A phenylalanine on one of two neighbouring helices marks this site, offering an aromatic surface flanked by leucines and ringed by polar side chains. The target is a protein from Desulfurobacteriaceae annotated as a nitrilase/cyanide hydratase and apolipoprotein N-acyltransferase, possibly just one domain of it. The binder is a 91-residue minibinder. Structures and binding effects here all come from computer prediction, so they are plausible estimates and not measurements.

Target sequence: MEGNSLKKSFKAYAVQFETVTGKFERNYSRFLTFLNLCEKGSLVVIPEVFLTGFYYEDIESAARFSERIVSELLEFSKGLELTLVYTVIEKINNKFFNSVQVIDKGRLLLSRPKIKLFAPMDEDKYFVAGSEKDLKLVETSIGVIAPVICFELRFSEIFLELLKNGAEIFTVSAQWGKARKEHWKVLTSARAIETQRFLVASNGIGEMAGNSIIVDPWGRILSSAGESEGIISGRIDLSVIKQVERKLPMGR

Starting binder: MSSSSSDRLRRLVAILFEKLLESRNADAAHKFYRRNSGKLGKKVRKALEKLIRAVEKKKSVYTIFIAQRELTQLLRQSDKNGDDDFVFFSR

Predicted starting complex, target first:
Amino acid sequence: MEGNSLKKSFKAYAVQFETVTGKFERNYSRFLTFLNLCEKGSLVVIPEVFLTGFYYEDIESAARFSERIVSELLEFSKGLELTLVYTVIEKINNKFFNSVQVIDKGRLLLSRPKIKLFAPMDEDKYFVAGSEKDLKLVETSIGVIAPVICFELRFSEIFLELLKNGAEIFTVSAQWGKARKEHWKVLTSARAIETQRFLVASNGIGEMAGNSIIVDPWGRILSSAGESEGIISGRIDLSVIKQVERKLPMGR
Amino acid sequence: MSSSSSDRLRRLVAILFEKLLESRNADAAHKFYRRNSGKLGKKVRKALEKLIRAVEKKKSVYTIFIAQRELTQLLRQSDKNGDDDFVFFSR
Repeated sequence: MEGNSLKKSFKAYAVQFETVTGKFERNYSRFLTFLNLCEKGSLVVIPEVFLTGFYYEDIESAARFSERIVSELLEFSKGLELTLVYTVIEKINNKFFNSVQVIDKGRLLLSRPKIKLFAPMDEDKYFVAGSEKDLKLVETSIGVIAPVICFELRFSEIFLELLKNGAEIFTVSAQWGKARKEHWKVLTSARAIETQRFLVASNGIGEMAGNSIIVDPWGRILSSAGESEGIISGRIDLSVIKQVERKLPMGR
Repeated sequence: MSSSSSDRLRRLVAILFEKLLESRNADAAHKFYRRNSGKLGKKVRKALEKLIRAVEKKKSVYTIFIAQRELTQLLRQSDKNGDDDFVFFSR
């Protein structure tokens, strides 16, 4: 009965803009200008910590702002029938996490911490890492979404575990630096190809590499950004997954 | 209205929207309206007035966003057929 009761074809967007660390209201206002361009019923993938950046100077204020904005995002998601995937700084029991969240049609369906923290950016000093038990995906109105956070892109075992658990669409929310741009470009395509699943990856710009991308299960690039601010879109048809699996059976 | 004028107005309106959300103050919107109202069609002008009043009445971010969305849609209709796969939106 799966698939027949779910939306089979929908628009996916990846938002690409510069998050200015510490400029909370400016970042949110800028994001909303892009959200305004998304059609109803869409998937919208958004960069890592898009609201605050990695704002360690007053991480409590970042978490508080993020919590307030998430409640507003529920309203947007309900009113525009959107599925939103992003990360925020989250406070739980006096600890701070970089958490990926999935909102679907006004309901927060998933919140999980980043499992692979990026030490060169001091994440391990300010955030608590998740464990393997926190690695989760979620069934949504538009399919089974498996969210992945930035540095986690480098770990193929994360993708394979999520694939085993039923992933149809991988999302990547990132702040991936310019120095490793070519790794970003190769890894995003490779993860879609190896899993025979859709991938929607959203990255920042400025000091970040941009190059947000939407890839289908055969590795076709449905849309890609350069390094400029913008939003990219592509149409996801989940039936392509079965077509690709029949075209090149991998024995899974 | 020509497509290049419409593109310019859409960019200005996006910049205006950002400022309205940050400041929660309609002054920039009133200046924009005064400067551009003679260049706007009736539907666009009415949508902009709705946006201004939503800010002045301190309506929710969602309500202000929906008013902005209506304005953006009207400017797109004067422009082109359908949506693009990739949209650049710079200041």

At the outset, the binder's first helix lays F17 and L21 against the target helix bearing S29, L32 and T33, while binder E18 pairs with target R30. The fourth helix gathers V61, Y62 and F65 around the target's phenylalanine, F76, and the binder's tail reaches a strand at target I231. Each candidate is made from, and compared with, the best design so far, called the reference.

## Candidate 1: D84E

With D84E, predicted binding is unchanged. This position lies in the binder's tail, and neither aspartate nor the longer glutamate keeps a lasting contact with the target. The edit preserves the charge and adds no interaction, and the starting design remains the reference.

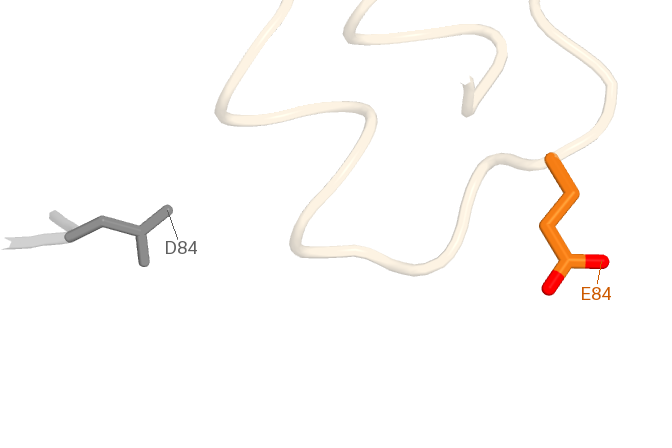
D84E, with the old binder laid onto the new pose, the old side chain gray and the new one orange; target residues, blue in these close-ups, are too distant to be drawn. Each close-up shows one of several predicted models, with close polar atoms joined by dashes; the text counts only contacts that most of the models share.

## Candidate 2: S90L

S90L greatly improves predicted binding. The serine, near the end of the tail, had no stable partner. Leucine rests against target F34, and its backbone forms a hydrogen bond with the backbone of target E229. A greasy side chain suits an aromatic neighbour and probably helps secure the tail.

Elsewhere, binder Q68 and T72 engage target N36, and the backbone of binder F86 bonds to target S233, although a few helix contacts lapse. The benefit may therefore extend beyond the leucine itself. This candidate becomes the reference.

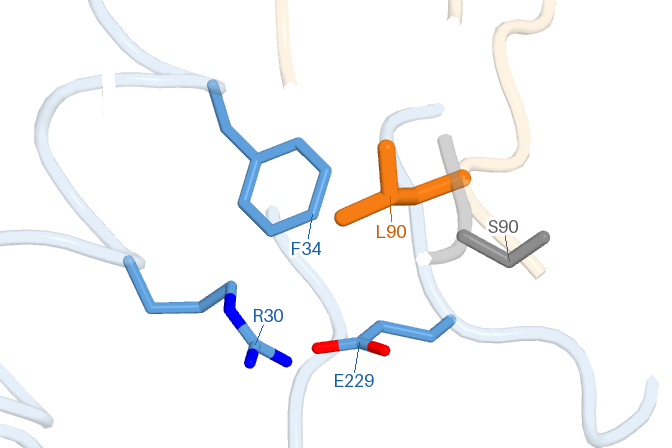
S90L, shown with target R30, F34 and E229.

## Candidate 3: F65L

Predicted binding is reduced by F65L. From the binder's fourth helix, phenylalanine spans both target helices, touching L32, L35, N36, F76 and L80. Leucine reaches only N36 and F76, and the backbone hydrogen bond from this position to N36 disappears. Although still hydrophobic, it seems too small to cover the patch, and new contacts from binder V61 and Y62 do not compensate. F65 stays.

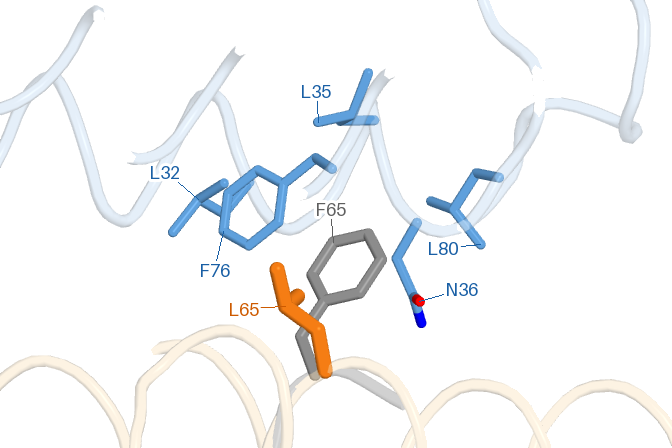
F65L among target L32, L35, N36, F76 and L80.

## Candidate 4: L21I, F65L and Q68R

Together, L21I, F65L and Q68R sharply reduce predicted binding. The binder adopts a different pose. Its I21 loses the contacts that leucine made with target S29 and L32, and L65 retains only target F76. Binder R68 forms a salt bridge with target E75, whereas glutamine lay against N36.

F65L is already unfavourable alone, but the further loss cannot be assigned to any single edit. A new salt bridge can accompany a poorer design overall, and the reference is retained.

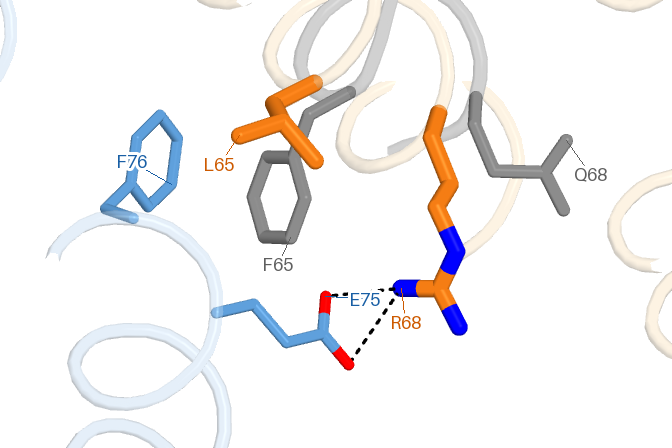
F65L and Q68R with target E75 and F76, the old binder laid onto the new pose.

## Candidate 5: Y62L

Y62L leaves predicted binding about where it was. Tyrosine, on the fourth helix, touches target E75 and F76, while leucine keeps only F76. Binder E22 also regains contact with target R26. Some hydrophobic cover for F76 may be enough from this position, in contrast to position 65, where the same replacement is costly. With no gain, the edit is not kept.

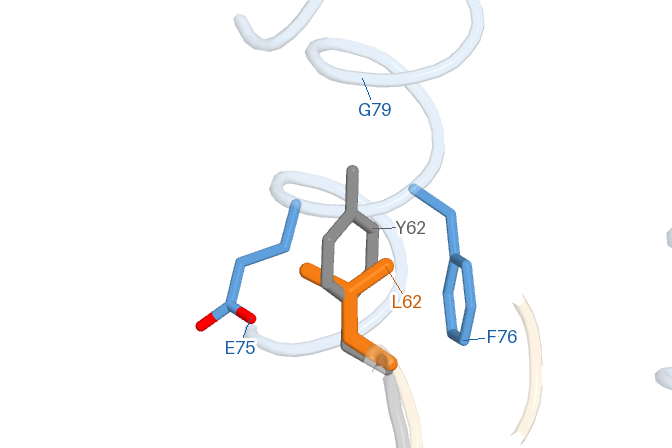
Y62L beside target E75, F76 and G79.

## Candidate 6: F17Y, D85S and F89W

The combination of F17Y, D85S and F89W leaves predicted binding greatly reduced. On the first helix, F17 meets target L32, T33 and N36, but tyrosine holds only T33. In the tail, serine gives up the faint contacts of D85 with target L222 and S233, and tryptophan loses those of F89 with target A225, S228 and I232.

Binder contacts with target R30 and N36 also drop away. The added hydroxyl or the larger ring may fit poorly, but these edits are not tested separately. None is carried forward.

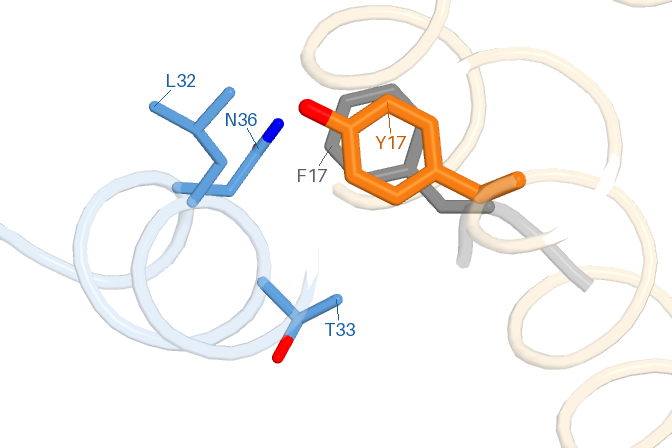
F17Y with target L32, T33 and N36.

## Candidate 7: R76L

After R76L, predicted binding is reduced. The binder's R76, on the fourth helix, donates a hydrogen bond to the backbone of target L37. Leucine has no donor in its side chain and finds no steady partner instead. Losing this long polar reach is the likely cost, despite added contacts from binder R69 and F89. The reference keeps its arginine.

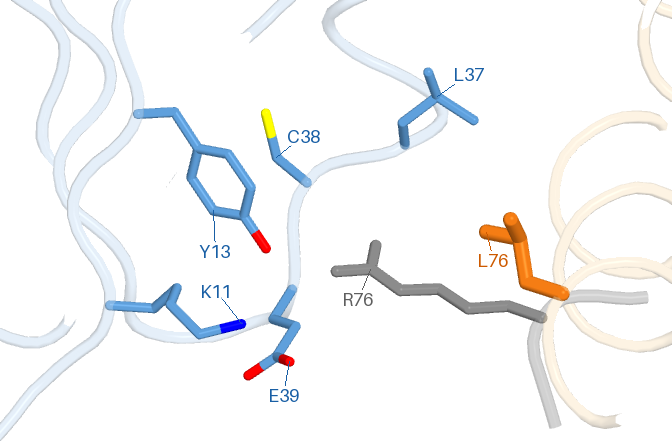
R76L near target K11, Y13, L37, C38 and E39.

## Candidate 8: E22Q

E22Q improves predicted binding. Both side chains, on the first helix, only graze target R26 and S29. Elsewhere, binder R69 trades a hydrogen bond to the backbone of target N36 for packing against that residue. These contacts do not explain the gain, and removing a negative charge beside an arginine is not an obvious advantage. The candidate becomes the new reference.

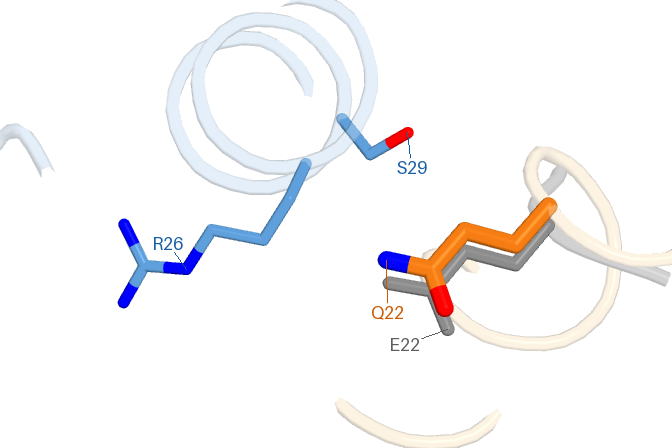
E22Q next to target R26 and S29.

## Candidate 9: V44S, Q68F and D84E

Predicted binding is improved when V44S, Q68F and D84E are made together. Position 44, on the third helix, makes no lasting target contact before or after. Binder F68 lies against target N36 as glutamine did, now offering a flat ring to the amide, and E84 brushes target K11 and S233.

The first helix gains contacts with target T33 and R26, while binder L21 leaves target L32, and F65 loses target L35 and its hydrogen bond to N36. D84E was neutral alone in the starting design, but no edit is isolated in this setting, so the credit is shared. All three enter the reference.

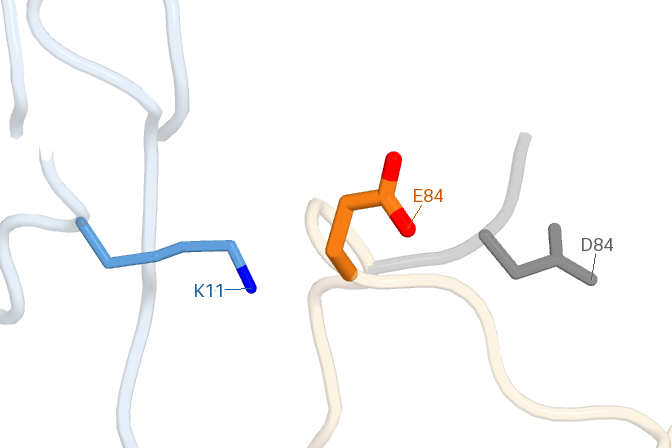
D84E with target K11, the old binder laid onto the new pose.

## Candidate 10: L21V, R35A and F88A

With L21V, R35A and F88A, predicted binding is strongly reduced. Binder V21 loses the contact leucine had with target S29. Position 35, on the second helix, has no steady partner either way, and alanine in the tail removes the light touch of F88 on target G230 and I231.

The pose shifts, bringing binder R10, V13 and F17 into new contacts while breaking the salt bridge between binder E18 and target R30. Trimming several side chains may remove support for the original arrangement. The reference stands.

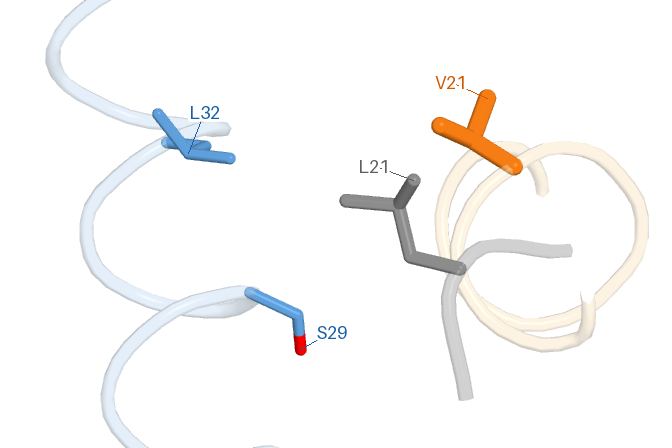
L21V, drawn with target S29 and L32.

## Candidate 11: L21V

L21V alone makes no real difference to predicted binding. Valine still meets target S29, although binder A14 and V61 lose contact with target T33 and E72, respectively. The smaller side chain is thus tolerated, which suggests that the previous loss involves R35A, F88A or an interplay among the edits. The reference keeps L21.

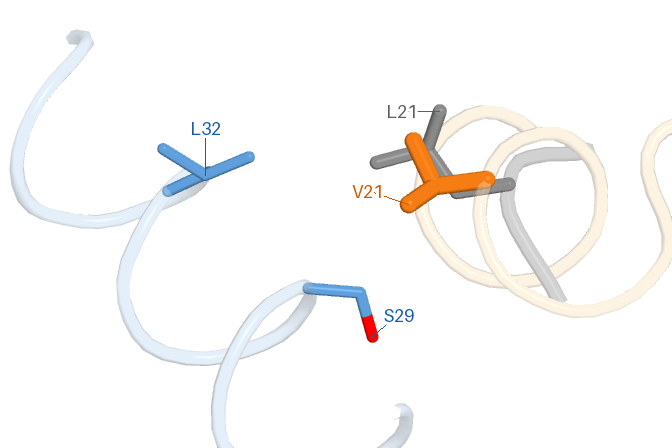
L21V as a single edit, with target S29 and L32.

## Candidate 12: K80G

Predicted binding is essentially unchanged by K80G. In the loop after the fourth helix, neither lysine nor glycine holds on to the target, though binder F89 picks up target E229. The lysine's charge appears dispensable and the added flexibility brings no evident benefit, so the edit is set aside.

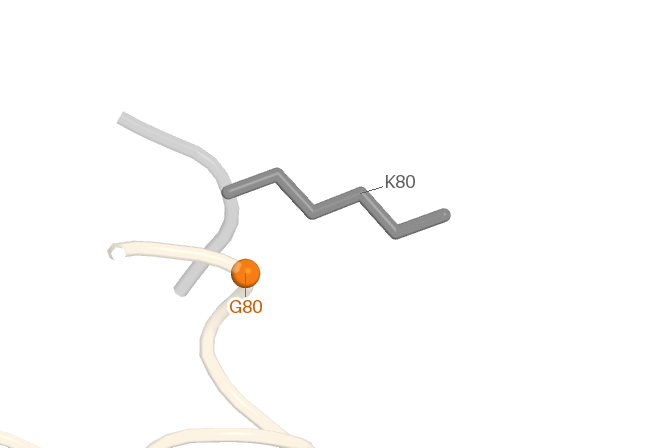
K80G, with no target residue near enough to be drawn.

## Candidate 13: I66Y, K80G and D83G

Combining I66Y, K80G and D83G leaves predicted binding level with the reference. On the fourth helix, tyrosine settles against target L80, which isoleucine only skimmed, and binder Y62 gains target E72. The loop positions have no stable partners before or after. Extra contact need not give a better prediction, although opposing effects could be hidden here. The reference is unchanged.

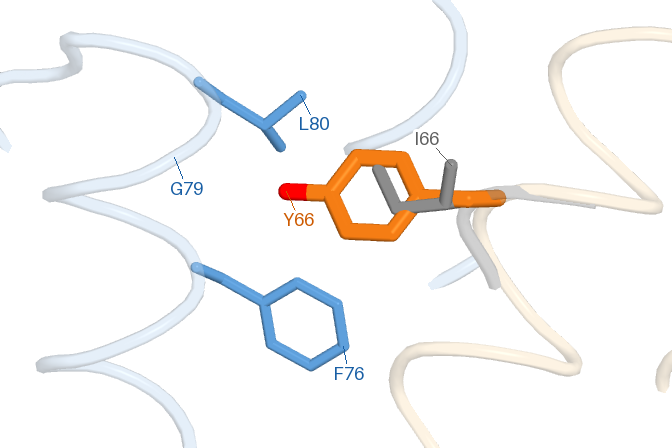
I66Y near target F76, G79 and L80.

## Candidate 14: L9A

L9A reduces predicted binding. Neither residue, early in the first helix, makes a sustained contact with the target, and binder F65 even regains target L35. The contacts offer no explanation, though leucine may support the binder's own fold. The edit is dropped.

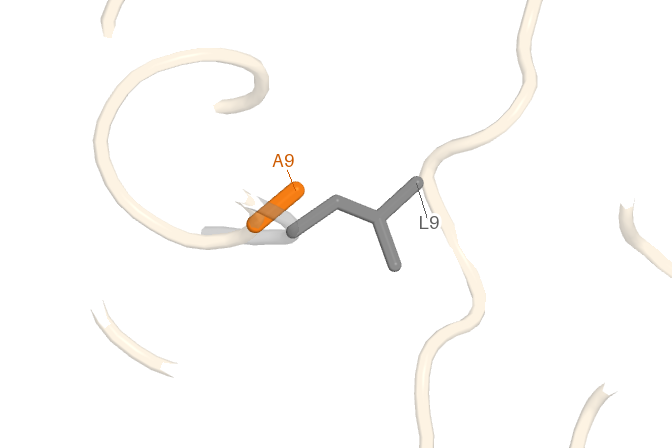
L9A, with no target residue close enough to appear.

## The resulting design

The best design is candidate 9, carrying E22Q, V44S, Q68F, D84E and S90L. Its predicted binding is greatly improved over the start, and its interface is modelled with confidence.

Final binder: MSSSSSDRLRRLVAILFEKLLQSRNADAAHKFYRRNSGKLGKKSRKALEKLIRAVEKKKSVYTIFIAFRELTQLLRQSDKNGDEDFVFFLR

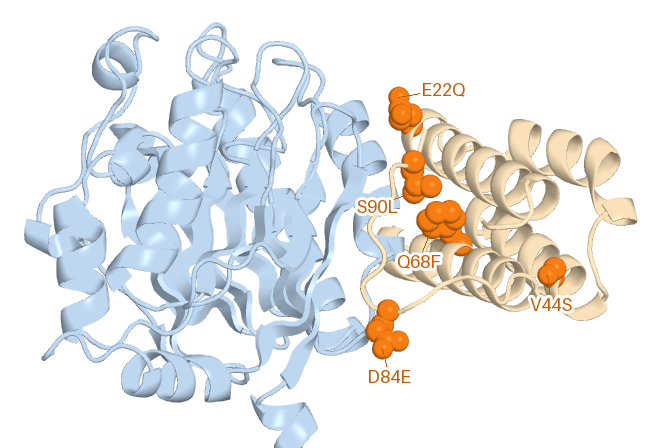
The whole final complex, with the target pale blue, the binder pale orange and the side chains that differ from the start as orange spheres.

## What this target wants

The predictions favor a large aromatic at binder position 65, bridging target L32, F76 and L80, with hydrophobic neighbours at 61 and 62. Leucine suffices at 62 but falls short at 65. Around target N36 and the backbone just beyond it, they favor hydrogen-bonding side chains, supplied by binder R69, T72 and R76, and they accommodate a ring at 68.

On the first helix, the preferred design keeps F17 against target L32, an acidic E18 opposite target R30, leucine or valine at 21 and a neutral glutamine at 22. In the tail, leucine is strongly favored over serine at 90, even though its contact with target F34 is not a steady feature of the final model.

The single edits to avoid are F65L, R76L and L9A, the last a reminder that residues outside the interface can matter. Changes to binder F17, R35, F88 and F89 warrant caution, since they appear only in combinations predicted to bind much less well.